# A minibinder against a Micromonosporaceae flavoprotein

A histidine on one of the target's helices marked this site on a Micromonosporaceae flavoprotein. Around it lay a glutamate, a neighboring strand and a second helix bearing methionine, alanine and leucine.

Target sequence: MPVVALIVCGAPLARRVGDMAHALVEAGWHTQVVGTPMAIDWVDPAMQSALDIRFDFRAPAQQRVRTDIDALIICPATFNTANKIAAGIADNYAVSLACESIGQGLPVVMAPMVNNKLWGHFKWESTLAALTQAGVRLLDIQTGKPGTDPVESGSGKAVVSRFDPSWLPNALMHARN

Starting binder, 63 residues: SLTPEEERELYRRFKKVYEKRPEKYSSLFKPGLSVEEIFEKLKNTSLLRAIVEAGEAKDRREQ

Backbone model:
């Protein structure tokens, strides 16, 4: 079975990591879950333990030899994480894995969850362009279609509730082609 | 929270589904965990319910 790494960043959709991991496993992916440091507060401690989520460079004392990954999903991706990856900043385990995956030419899907106010920052459009030019496929967390749109401030709970985790394996299948 | 009786029944359902397809979910967990250890990690999560429900639905289709 192919192996996917699922990176969750510090945005509200991260609390659905269990649903996302389940959808990927049901679609035939061995799934390894990784979080950015900022994701810690969005994921229930019980889920963090159940999925053995790694949030930093330190390996768990009981971790076994890891299989190389075949694909990467970043969902949700924050403004901060997307900008770091586009700039080549690899200062935590999750962004280091993302930068390596892009450098290896692996299929990479990124699903930004970025509010309308941050969307107006003058670097954001160039960040998205750089990522897509590097082969990253954007997934809209509001529609499940290619691309991305701002999340209106205050609508995060509705966006999280409406998200369909089956969009992830579907997007990943198209990114491999 | 679950009563002890509800927890035992949920465990029985989980064990049946998990052991029928032992390789399907193993990548999520540290290698070498028993089905009992996996249940203890998952029992308070929506992920456990999703695994049980999907596996039982698949079992019904395969009858």
């Amino acid at each position: 079975m192919p192996v996917v790494a699922l990176i969750v960043c510090g945005a509200p959709l991260a609390r659905r990591v269990g649903d996302m991991a389940h959808a990927l496993v049901e679609a035939g992916w061995h799934t390894q879950v990784v979080g950015t440091p900022m994701a810690i507060d969005w994921v229930d401690p019980a889920m963090q333990s159940a999925l053995d989520i790694r949030f930093d460079f330190r390996a768990p004392a009981q971790q076994r030899v890891r299989t190389d990954i075949d694909a990467l999903i970043i969902c949700p991706a924050t403004f901060n994480t997307a900008n770091k990856i586009a700039a080549g900043i690899a200062d935590n385990y999750a962004v280091s894995l993302a930068c390596e995956s892009i450098g290896q030419g692996l299929p990479v899907v990124m699903a930004p969850m970025v509010n309308n106010k941050l969307w107006g920052h003058f670097k954001w459009e160039s960040t998205l362009a750089a990522l897509t030019q590097a082969g990253v496929r954007l997934l809209d967390i509001q529609t499940g279609k290619p691309g991305t749109d701002p999340v209106e401030s205050g609508s995060g709970k509705a966006v999280v509730s409406r998200f369909d985790p089956s969009w992830l394996p579907n997007a990943l299948m198209h990114a491999r082609n | 929270s679950l009563t002890p009786e509800e927890e035992r029944e949920l465990y029985r359902r989980f064990k049946k589904v998990y052991e029928k397809r032992p390789e399907k979910y193993s990548s999520l967990f540290k290698p070498g965990l028993s089905v009992e250890e996996i249940f203890e990690k998952l029992k308070n999560t929506s992920l456990l319910r999703a695994i049980v429900e999907a596996g039982e639905a698949k079992d019904r289709r395969e009858q």

All structures and binding effects came from computational modelling, and none were measured. Each variant mutated the best binder so far, called the baseline, and replaced it only if predicted to bind better.

## 1. K30F

The predicted effect of K30F was strongly unfavorable for binding. The binder's loop lysine had only grazed target D52, and with phenylalanine the model could not place the binder reliably. An aromatic ring may have been a poor substitute for a positive charge near an aspartate.

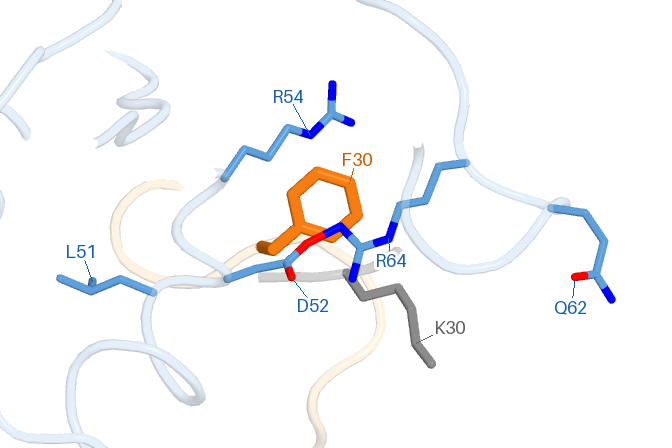
K30F near target L51, D52 and R54, with the old side chain gray, the new one orange and target residues blue. Only one of the repeated predictions is pictured each time, with dashes for its possible hydrogen bonds; the discussion ignores those that don't recur across predictions.

## 2. F29W

F29W was expected to worsen binding sharply. Binder F29, in the same loop, had rested against target A50, while the tryptophan variant had no dependable binding mode. The larger ring may not have fitted.

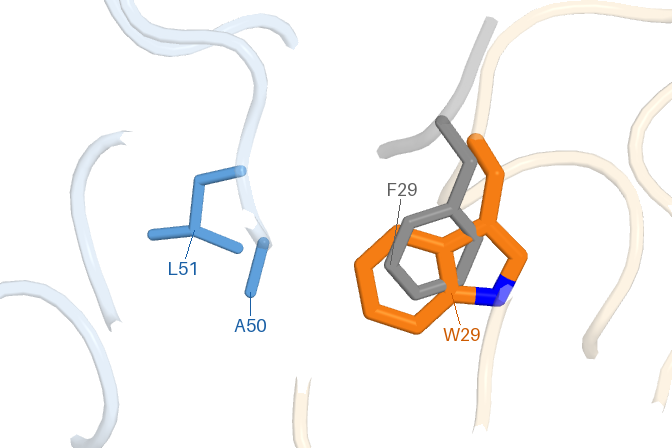
F29W beside target A50 and L51, with the variant laid onto the earlier design's pose.

## 3. S27N

The binder carrying S27N fell far below the baseline in predicted binding. In its second helix, S27 had touched target H30 and hydrogen-bonded to the backbone of target T31. Asparagine still touched H30 but bonded to both residues through its main chain only. Binder Y25 and L42 also lost their packing on target V25 and A50, respectively. The lost side-chain bond to the strand may have mattered.

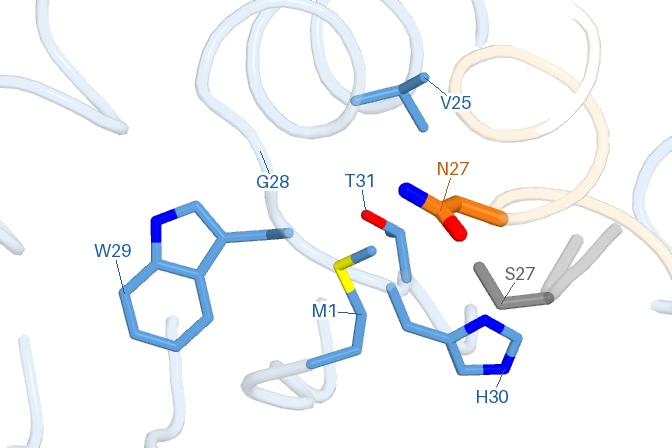
S27N beside target H30 and T31.

## 4. I51D

In silico, I51D lowered affinity greatly. Binder I51, in the fourth helix, had made only glancing contact with target H22, yet aspartate left the complex's arrangement uncertain. That slight contact did not explain so large an effect.

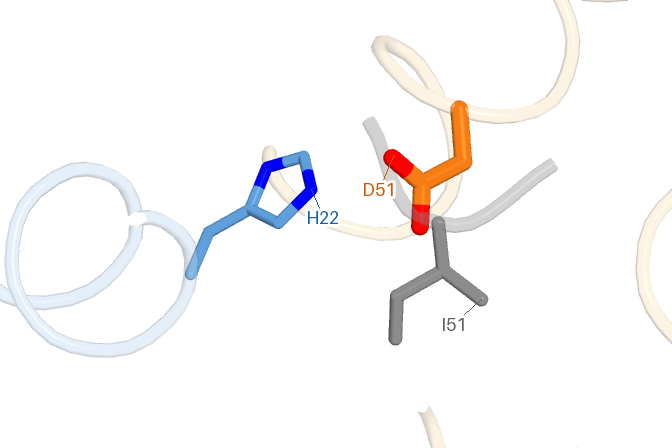
I51D near target H22.

## 5. A54S

The computed effect of A54S was favorable, and it entered the baseline. Alanine, in the binder's fourth helix, had scarcely reached target H22 and E26, whereas serine hydrogen-bonded to both. A small hydroxyl group apparently suited these polar partners, reaching them with little added bulk.

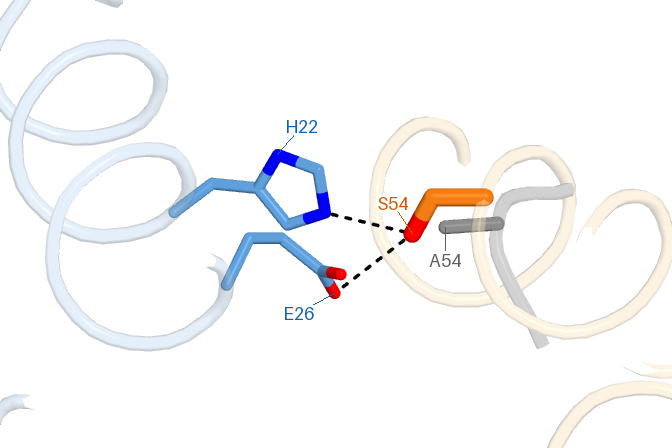
A54S with target H22 and E26.

## 6. S27N with S54 present

Tried again on the new baseline, S27N was still expected to worsen binding severely. Asparagine now hydrogen-bonded to target H30 and touched target M1, but again held target T31 only backbone to backbone. Binder K41 gained a salt bridge to target D52, while binder Y25 and F29 lost packing. The new contacts seemingly could not make up for the losses.

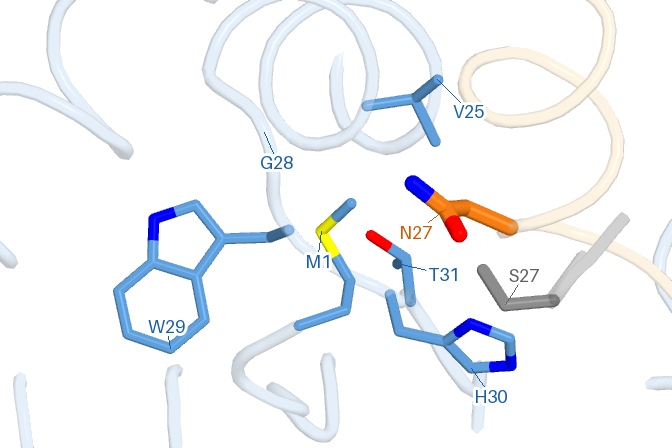
S27N near target M1, H30 and T31.

## 7. K24Y and K30H

The binder carrying K24Y and K30H greatly underperformed the baseline in the prediction. Binder K24, in the second helix, had formed a salt bridge with target E26, which tyrosine exchanged for packing on target V25. The new histidine leaned on target D52. Losing the salt bridge was a plausible cost, but neither mutation was tested alone.

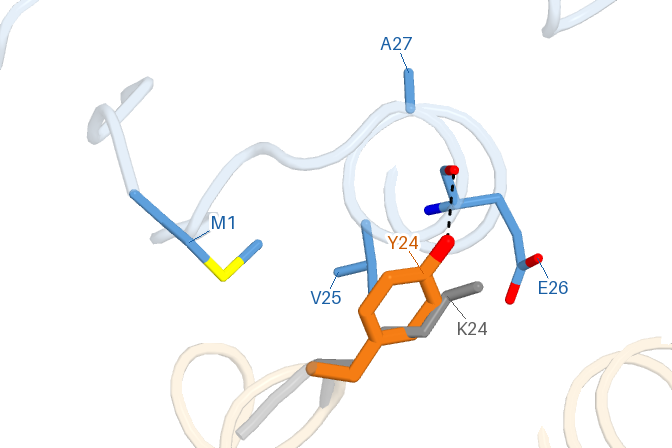
K24Y beside target V25 and E26.

## 8. Y25F and K58E

In silico, Y25F and K58E together raised affinity, and both were kept. Phenylalanine, in the binder's second helix, retained tyrosine's packing on target V25 but lacked the hydroxyl that had bonded to target E26. Binder K58 had made no lasting contact, and glutamate put a like charge near E26, normally a drawback.

Elsewhere, binder F29 and L42 gained packing on target L51 and M47, respectively, and binder K30 formed a backbone bond with target A50. Some contacts disappeared, including the bond from binder S54 to target E26. The rearrangement may have helped overall, but neither mutation could be credited separately.

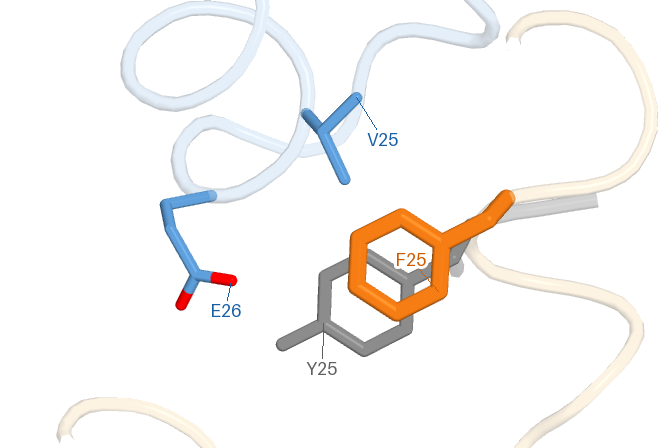
Y25F beside target V25 and E26.

## 9. L42F

The predicted effect of L42F was highly unfavorable. Both side chains, projecting from the binder's third helix, packed on target M47 and A50, but binder K41 lost its contact with target A50. The ring may have been too bulky, although the contacts changed too little to explain the drop.

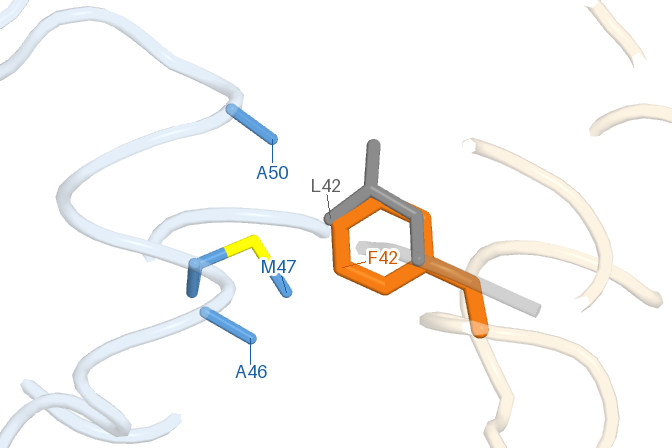
L42F against target A46, M47 and A50.

## 10. S27H

S27H was expected to improve binding and was carried forward. Like serine, histidine touched target H30 and bonded through its side chain to the backbone of target T31. It also packed on T31, and binder S54 regained its bond to target E26. The ring probably helped by covering more of the strand while preserving the bond that asparagine had lost.

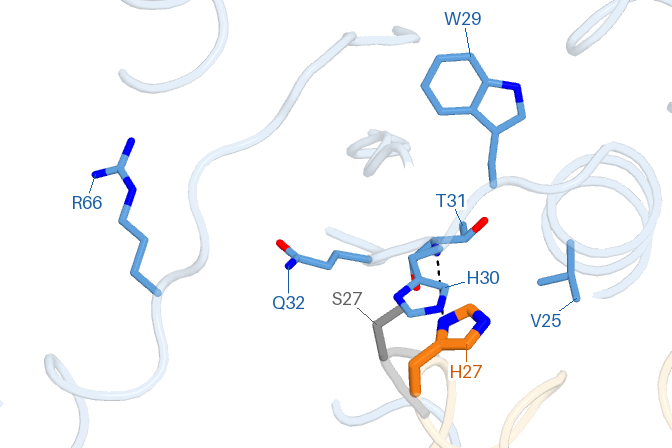
S27H against target H30, T31 and Q32.

## 11. L47S

The binder carrying L47S trailed the baseline by a wide margin in modelled binding. Leucine, in the fourth helix, had packed on target G18, H22 and M47. Serine kept only G18 and added hydrogen bonds to target D19. These apparently could not replace a hydrophobic side chain spanning two target helices.

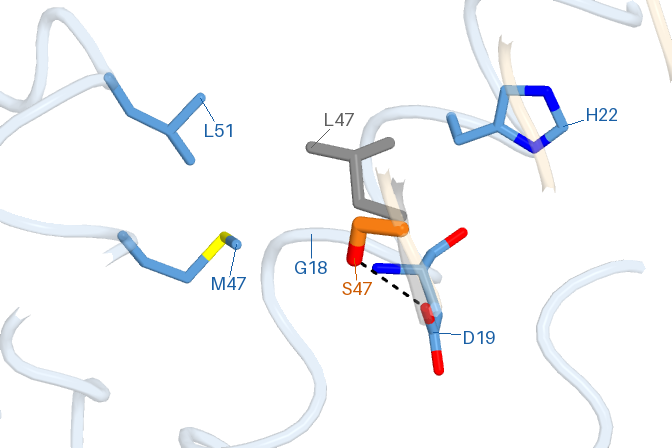
L47S among target G18, D19, H22 and M47.

## 12. S54A

In silico, reverting with S54A cut affinity steeply. The hydrogen bonds to target H22 and E26 vanished and the binder shifted, leaving alanine against target S49 and A50. Binder A50 also lost its backbone bond to target H22. Together with variant 5, this suggested that the hydroxyl helped hold the binder in position.

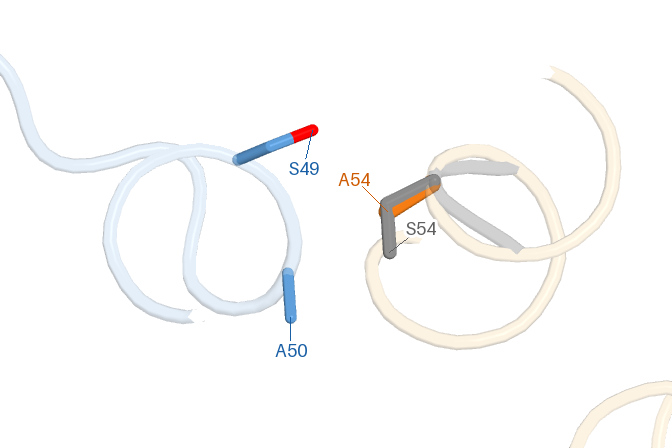
S54A near target S49 and A50, with the old binder laid onto the new pose.

## 13. L42I

The computed effect of L42I was strongly unfavorable. Leucine had sat against target M47 and A50, but its isomer yielded no trustworthy docked structure. Since phenylalanine had also fared badly, this position seemed to depend on leucine's shape as well as its hydrophobicity.

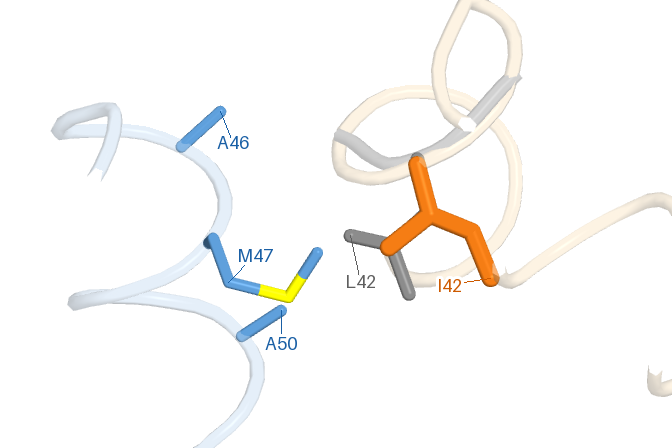
L42I near target M47 and A50, with the variant laid onto the earlier design's pose.

## 14. F25L and H27N

F25L with H27N was expected to worsen binding. Binder F25 had packed on target H22 and V25, whereas leucine merely brushed target E26. Asparagine bonded to target H30 but gave up the contacts with target T31. Binder A50 left target H22, and binder S46 lost its bond to target D19. Either mutation could have contributed.

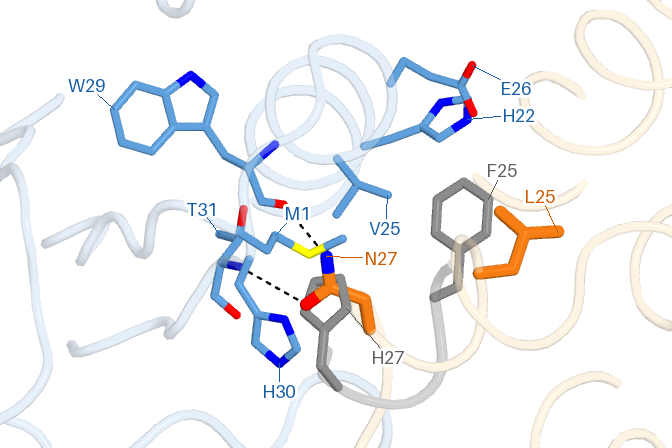
F25L and H27N near target H22, V25, H30 and T31.

## 15. H27Q

The binder carrying H27Q fell well short of the baseline, with a large loss in predicted binding. Glutamine touched target M1 and bonded to target H30 but let go of target T31, and binder A50 again lost target H22. As with asparagine, the missing side-chain bond to the T31 backbone was a likely cause.

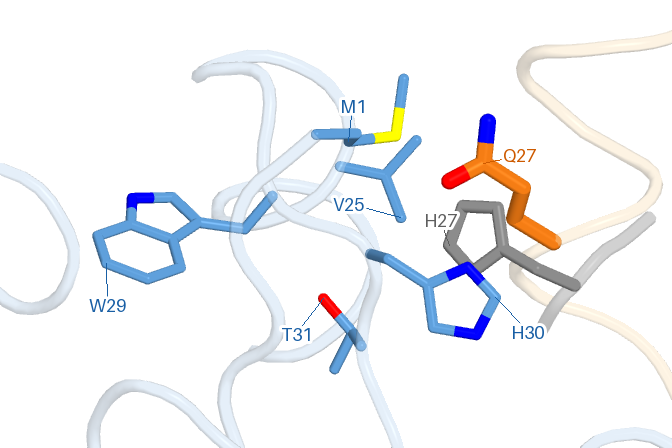
H27Q near target M1, H30 and T31.

## 16. I51L

In silico, I51L lowered affinity substantially. Leucine packed on target H22, which isoleucine had hardly reached, so the contacts offered no explanation for the loss.

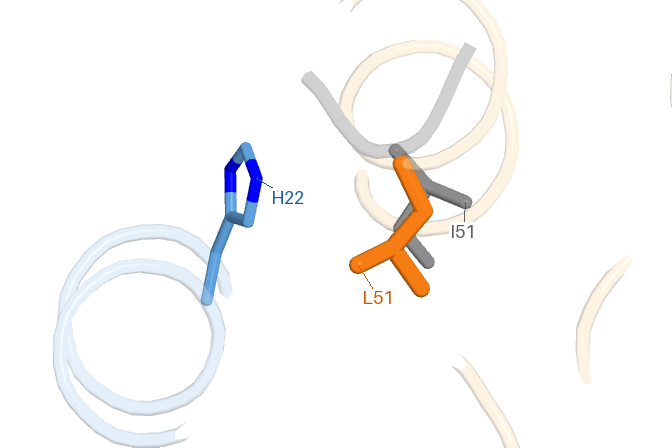
I51L beside target H22.

## The resulting design

The best design was variant 10, carrying Y25F, S27H, A54S and K58E. It was predicted to bind far better than the starting binder, and its interface was modelled with confidence.

Final sequence: SLTPEEERELYRRFKKVYEKRPEKFSHLFKPGLSVEEIFEKLKNTSLLRAIVESGEAEDRREQ

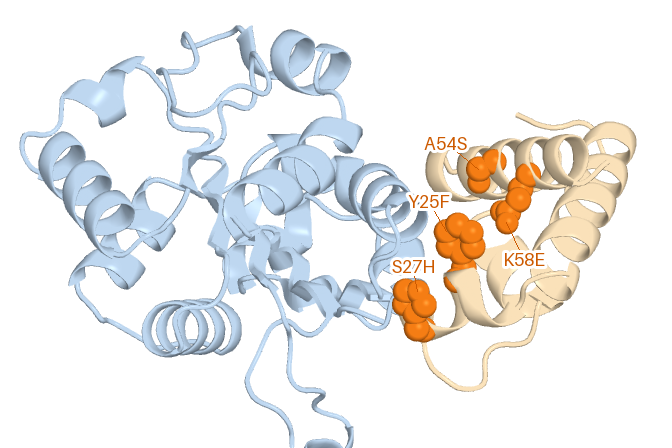
The final complex, with the target pale blue, the binder pale orange and side chains that differ from the start as orange spheres.

## What the predictions favored

The predictions favored hydrophobic packing bordered by well-placed hydrogen bonds. Leucines at binder 42 and 47 covered target M47 and its surroundings, while binder L28 and F29 met target L51. Binder 54 did best as serine, bonding to target H22 and E26. Binder 27 favored a side chain that bonded to the target T31 backbone, with histidine ahead of serine. Binder K24 paired with target E26 and binder F25 packed on target H22 and V25, though neither position was varied alone.

The predictions argued against amide side chains at binder 27, tryptophan at 29, phenylalanine at 30, phenylalanine or isoleucine at 42, serine at 47 and alanine at 54. They also favored keeping binder K30 and I51, whose initially slight contacts did not make them safe to replace.